Biochemist: The target is a cysteine hydrolase family protein from Listeria: MANHALLVIDIQNDYFSGGRHPLEKPEAALSQSLREIDQALKKNEPVIIIQHIHAINGPFFRLGTLGAANHPLIEAVATKMGTIIYLTKSKRNSFVDTDLATILESRHIQTLTLCGMKSDWCITDTSLAALKKGYQVKVVKAACTSLSEDIHNQAIQNLAAHGVQIC

The starting binder is a nanobody: EVQLVESGGGLVQPGGSLRLSCAASGSISGINVMAWYRQAPGKGRELVAGITDAGRTFYADSVKGRFTISRDNAKNTLYLQMNSLRPEDTAVYYCAFDRFDLRTYEVSYYWGQGTLVTVSS

Predicted starting complex, target first:
């Protein structure tokens, strides 16, 4: 029973040019995340697209704004094939106040692969929570980013030190 | 492969309208997202509106209800109807097409040269 799921975390317009919280080279992380989505869909593995939503007065990802919407290429690619699940969250840890754990358990998922943003925030918090819940956790380094390359690299080192497999 | 040419920019008074066009030199088959960006003086380039290959549209909050994106696949042309224009809409407007190649996993970005829109009395 080798069951894998891909978590695509917070690839949303506010992290791109013209958004409220632009990141370092978000287009490279996007391209690699699209690759992971296509490969997971070809293997008929679940793809869970997670969207962070803040309140209307939050710093970014404000409810109802274009900045909070998923990047258009994520939407264009993900809607072409059949095992896509959409979740919204309001905390850094994707398990908090979401159906994520229930979805993973019902599908007998044992291994999670993570891509998306930010390496040191939602990627880190979700990865560590998943390890604590007993999942094997993989993070695709090239499919993640943060505010700078240094912040990203430090987050990856921290994840590896906690037992996350870096791909 | 695809060349994009914008037209329809110009000087307009506040409250006026303009229609921007973006003509593609080749087939738009395989293009995943067609979008308009703008860049005001001293600011970064921002997404204004877009349409996916499935036909879903999206708009920046600042233009919702005033701007309408559309396309004509027979003419390989993307349009932006801009109504109720304001001085803050003054910018160079760029057409952009994005393609994700399923064989190479590369994203191709095609950009036009831009068309200037000036909204002033």
């Amino acid at each position: 029973m080798a069951n894998h799921a891909l978590l695509v975390i917070d690839i949303q317009n506010d992290y791109f040019s013209g958004g409220r919280h632009p990141l370092e080279k978000p287009e490279a992380a996007l391209s690699q995340s699209l690759r992971e989505i296509d490969q997971a869909l070809k293997k008929n593995e679940p793809v869970i697209i997670i969207q962070h939503i803040h309140a209307i007065n939050g710093p970014f990802f404000r409810l109802g704004t274009l900045g909070a919407a998923n990047h258009p290429l994520i939407e264009a690619v993900a809607t072409k094939m059949g095992t896509i699940i959409y979740l919204t969250k309001s905390k850094r840890n994707s398990f908090v106040d979401t159906d994520l754990a229930t979805i993973l358990e019902s599908r007998h998922i044992q291994t999670l692969t993570l891509c998306g943003m930010k390496s040191d925030w939602c990627i880190t918090d979700t990865s560590l929570a998943a390890l604590k819940k007993g999942y094997q956790v993989k993070v695709v380094k090239a499919a993640c980013t943060s505010l700078s390359e240094d912040i990203h690299n430090q987050a990856i080192q921290n994840l590896a030190a906690h037992g996350v497999q870096i791909c | 492969e695809v060349q994009l040419v914008e037209s329809g920019g110009g000087l307009v008074q506040p409250g006026g309208s303009l229609r921007l066009s973006c003509a593609a030199s080749g087939s738009i088959s395989g293009i995943n997202v067609m979008a308009w960006y703008r860049q005001a003086p001293g600011k970064g380039r921002e997404l204004v509106a877009g349409i996916t290959d499935a036909g879903r549209t999206f708009y920046a909050d600042s233009v919702k209800g005033r701007f309408t994106i559309s396309r004509d696949n027979a003419k390989n042309t993307l349009y932006l109807q801009m109504n109720s224009l304001r001085p803050e809409d003054t910018a160079v407007y760029y057409c952009a097409f994005d393609r994700f190649d399923l064989r190479t996993y590369e994203v191709s970005y095609y950009w036009g040269q831009g068309t200037l829109v000036t909204v002033s009395s």

How does it sit?

Structural biologist: Mostly against helices. With sequential rather than antibody numbering, its V33, F58 and F100 cover a hydrophobic patch formed by target L34, P72, L73 and V77, while its D53 and Y105 make polar contacts. All structures and binding effects here come from computation, not experiment.

Biochemist: In CDR3, F100 rests against target L34 and V77. What does F100I do?

Structural biologist: It is predicted to impair binding severely. No reliable pose emerges, but a smaller, branched side chain may be unable to fill the ring's space.

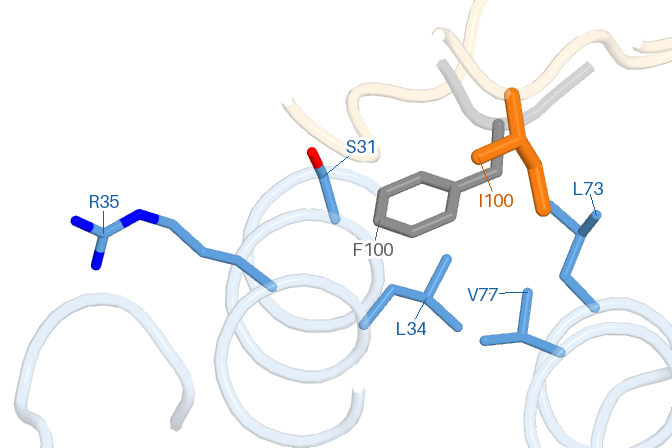
F100I overlaid on the earlier pose, with the old side chain gray, the new one orange, and target residues, including L34 and V77, blue. The close-ups each come from a single predicted structure, whose polar contacts are dashed; the discussion ignores those that don't recur across predictions.

Biochemist: F58 in CDR2 touches target P72. What about F58S?

Structural biologist: The mutant ranks far lower and cannot be placed with confidence. Aromatic rings stack well against proline, and serine probably offers too little surface.

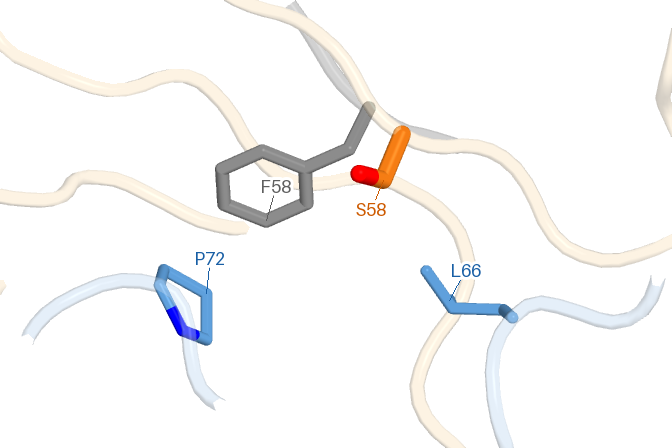
F58S beside target L66 and P72.

Biochemist: V33 in CDR1 meets target P72 and L73. How does V33E fare?

Structural biologist: Predicted binding is much weaker, with no dependable pose. Burying a charge against those nonpolar residues would likely be costly.

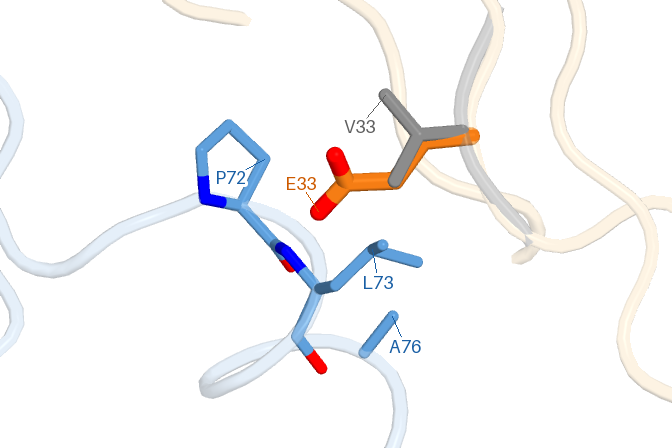
V33E overlaid on the earlier pose, near target P72, L73 and A76.

Biochemist: Y59 in CDR2 only grazes target L66. And Y59L?

Structural biologist: It ranks higher and becomes the best design so far. Leucine also just brushes L66, but binder I31 gains contact with target A76, V77 and K80. The nanobody may settle differently; the local contacts don't explain the gain.

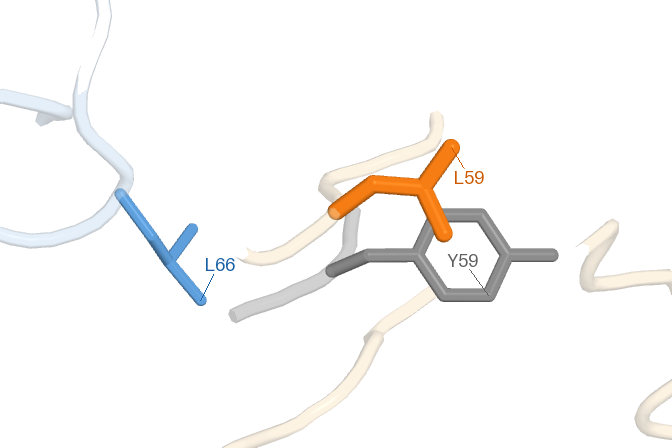
Y59L beside target L66.

Biochemist: With Y59L kept, what does F100S do at the ring facing target L34 and V77?

Structural biologist: It ranks far lower, and its placement is uncertain. Small, polar serine presumably leaves that hydrophobic surface uncovered.

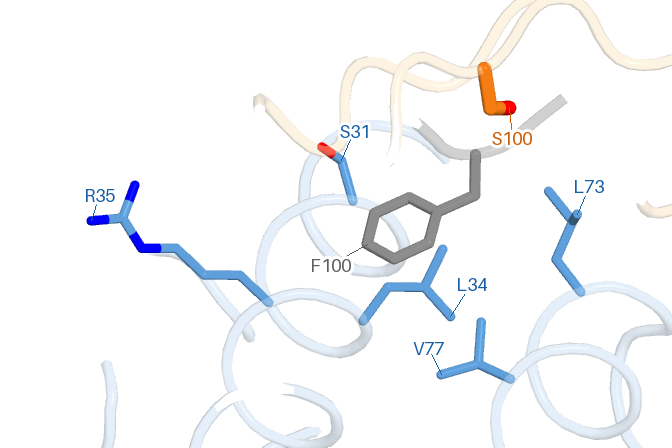
F100S near target L34, L73 and V77.

Biochemist: Y105 in CDR3 lies against target R35, D38 and Q39, hydrogen bonding to D38 and, through its backbone, to S31. What about Y105L?

Structural biologist: Predicted binding is far weaker. Leucine still touches R35 and D38 and makes a backbone hydrogen bond to R35, but both earlier bonds disappear, as does binder L102's contact with D38. Losing the hydroxyl that pairs with the aspartate probably matters.

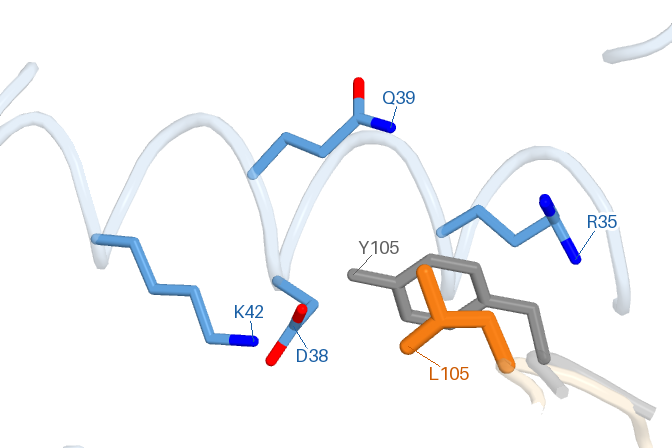
Y105L among target R35, D38, Q39 and K42.

Biochemist: Back at V33, over target P72 and L73, what happens with V33L?

Structural biologist: It is predicted to impair binding greatly. Leucine keeps P72, but both it and binder D98 lose L73. Since glutamate also fares badly, the site seems to need something compact as well as nonpolar.

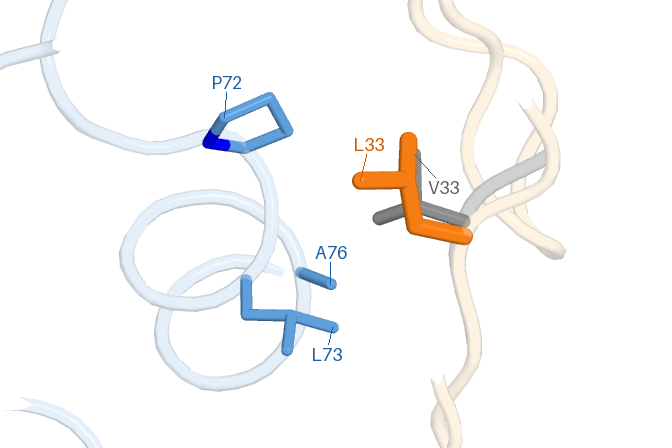
V33L beside target P72, L73 and A76.

Biochemist: L102 in CDR3 leans on target D38. How about L102H?

Structural biologist: Predicted binding is about unchanged, so the mutation is not kept. Histidine touches and hydrogen bonds to D38 and adds a backbone bond to target K42, while binder F100 also reaches D38. However, binder I31 loses its new contacts, so the changes may cancel.

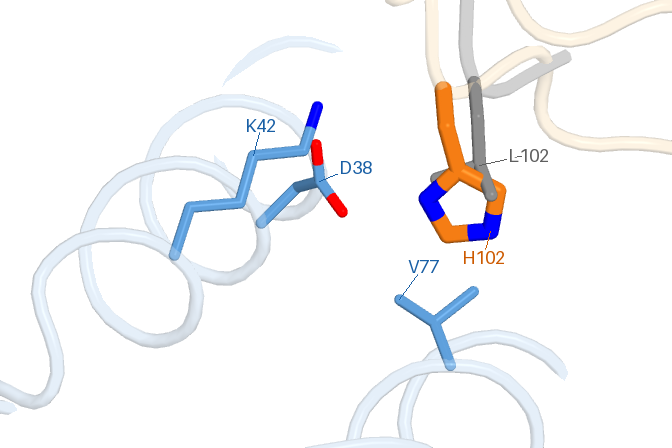
L102H with target D38, K42 and V77.

Biochemist: In the best design so far, I31 of CDR1 contacts target A76, V77 and K80. What does I31F do?

Structural biologist: It is predicted to improve binding and is carried forward. F31 itself has no lasting target contact, so the benefit looks indirect. Binder N32 now meets target L73 and V77, and binder R45 forms a backbone hydrogen bond with target G18. That apparently outweighs losing the F58, L102 and Y105 contacts with target E75, D38 and S31, respectively.

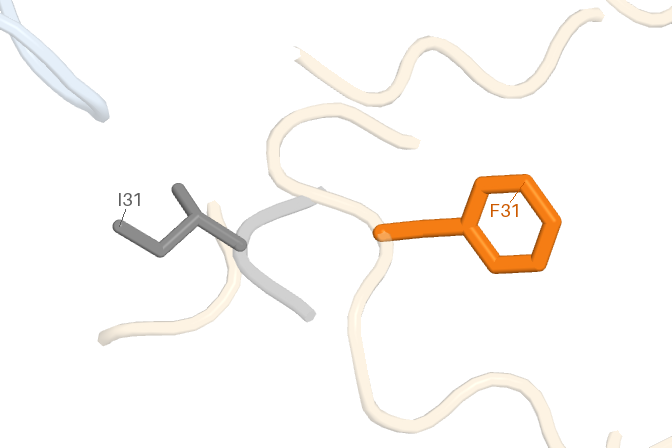
I31F with the old binder overlaid on the new pose and no target residue near enough to draw.

Biochemist: F58 now touches target L66 and P72. What does F58S do in this background?

Structural biologist: Predicted binding is again far weaker, without a trustworthy pose. The ring seems just as necessary here.

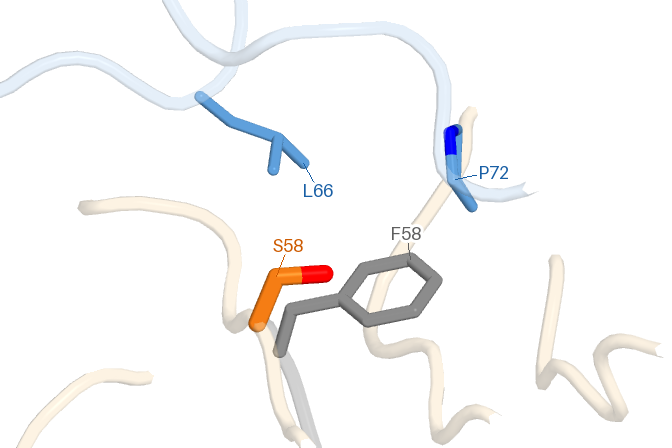
F58S near target L66 and P72.

Biochemist: Y105 still lies along target R35 and D38, hydrogen bonding to the latter. And Y105M?

Structural biologist: The mutant ranks much lower. Like leucine, methionine touches both residues and makes a backbone bond to R35, but lacks the bond to D38. Nonpolar bulk apparently cannot replace tyrosine's ring and hydroxyl.

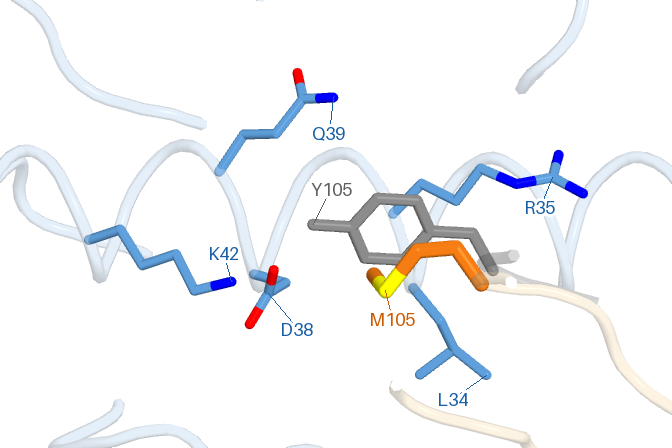
Y105M with target R35, D38 and their neighbors.

Biochemist: F100 now reaches target L34, V77 and M81. What about F100P?

Structural biologist: It is predicted to impair binding sharply, leaving no convincing pose. Proline may distort the loop, though the missing aromatic ring is what it shares with isoleucine and serine.

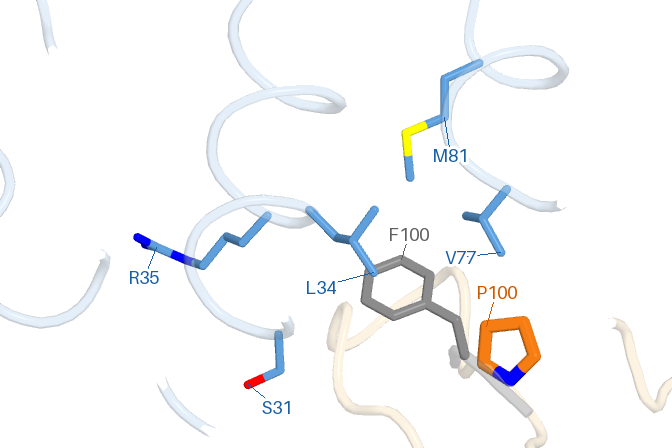
F100P overlaid on the earlier pose, near target L34, V77 and M81.

Biochemist: D98 in CDR3 sits against target L73. How does D98L fare?

Structural biologist: Predicted binding is stronger, making this the best design so far. Leucine keeps the L73 contact and likely suits that nonpolar partner better than a carboxylate does. Binder L47, A60 and V107 gain contacts with target P72, L66 and L30, respectively, although the backbone bond to target G18 goes.

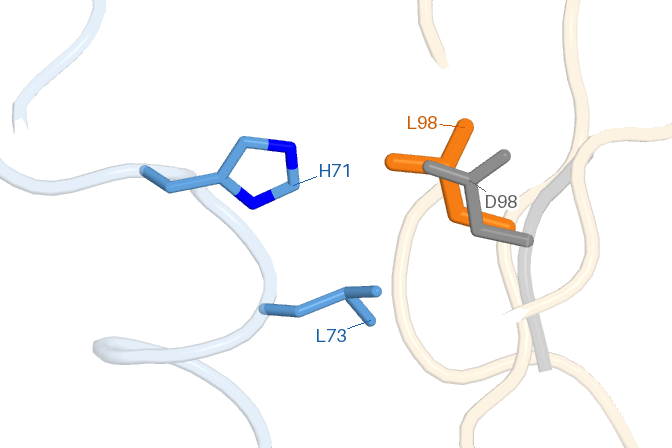
D98L beside target H71 and L73.

Biochemist: D53 in CDR2 forms a salt bridge with target K80. What does D53L do?

Structural biologist: It ranks far lower. Leucine finds no stable partner, binder N32 and F100 lose target V77, and F100 also loses M81, though binder L102 regains target D38. The charge pair probably anchors this side of the interface.

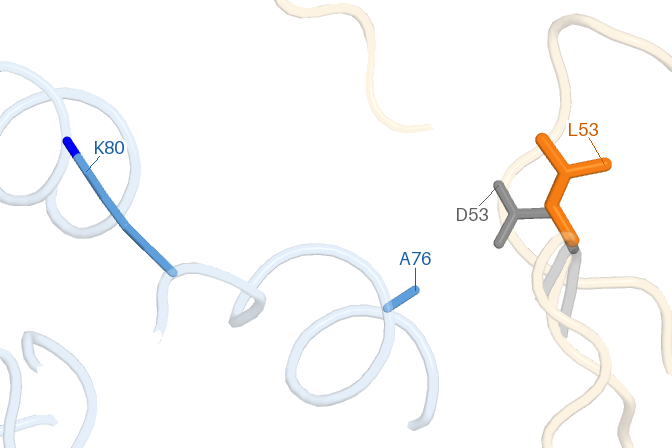
D53L near target A76 and K80.

Biochemist: And D53Y, at that same partner of target K80?

Structural biologist: Predicted binding is much weaker. Tyrosine makes no persistent contact, and the other contacts shift just as with leucine. Even a polar hydroxyl seems a poor substitute for the negative charge.

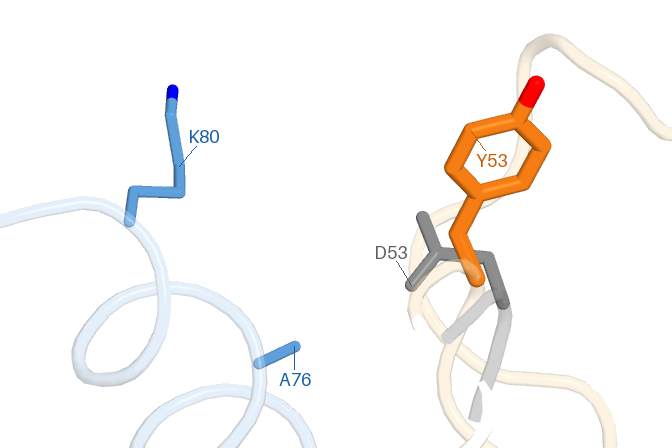
D53Y near target A76 and K80.

Biochemist: Which design is best overall?

Structural biologist: I31F+Y59L+D98L, which ranks far higher than the start and has a confidently predicted interface: EVQLVESGGGLVQPGGSLRLSCAASGSISGFNVMAWYRQAPGKGRELVAGITDAGRTFLADSVKGRFTISRDNAKNTLYLQMNSLRPEDTAVYYCAFLRFDLRTYEVSYYWGQGTLVTVSS

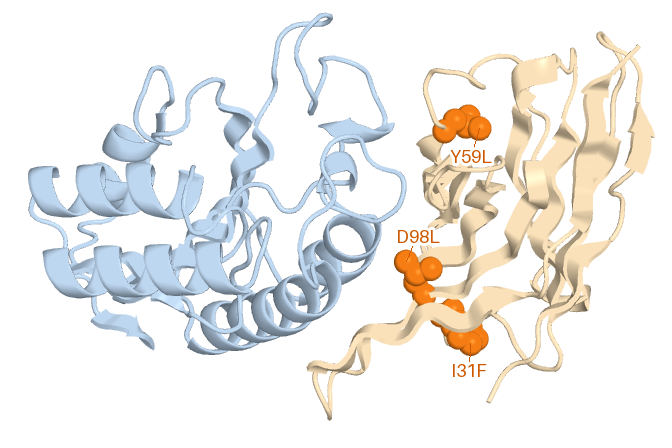
The final complex, with the target pale blue, the binder pale orange and the side chains of I31F+Y59L+D98L as orange spheres.

Biochemist: What does this target want from a binder?

Structural biologist: The predictions favor a closely fitted hydrophobic center: aromatic F100 against target L34, V77 and M81, aromatic F58 against L66 and P72, compact V33 against P72 and L73, and nonpolar L98 against L73. Around it, they favor two polar anchors, acidic D53 for target K80 and hydrogen-bonding Y105 for target D38. Binder F31 and L59 appear to help indirectly, and position 102 accepts leucine or histidine. They argue against removing the binder's rings at 58, 100 or 105, adding length or charge at 33, and giving up the charge at 53.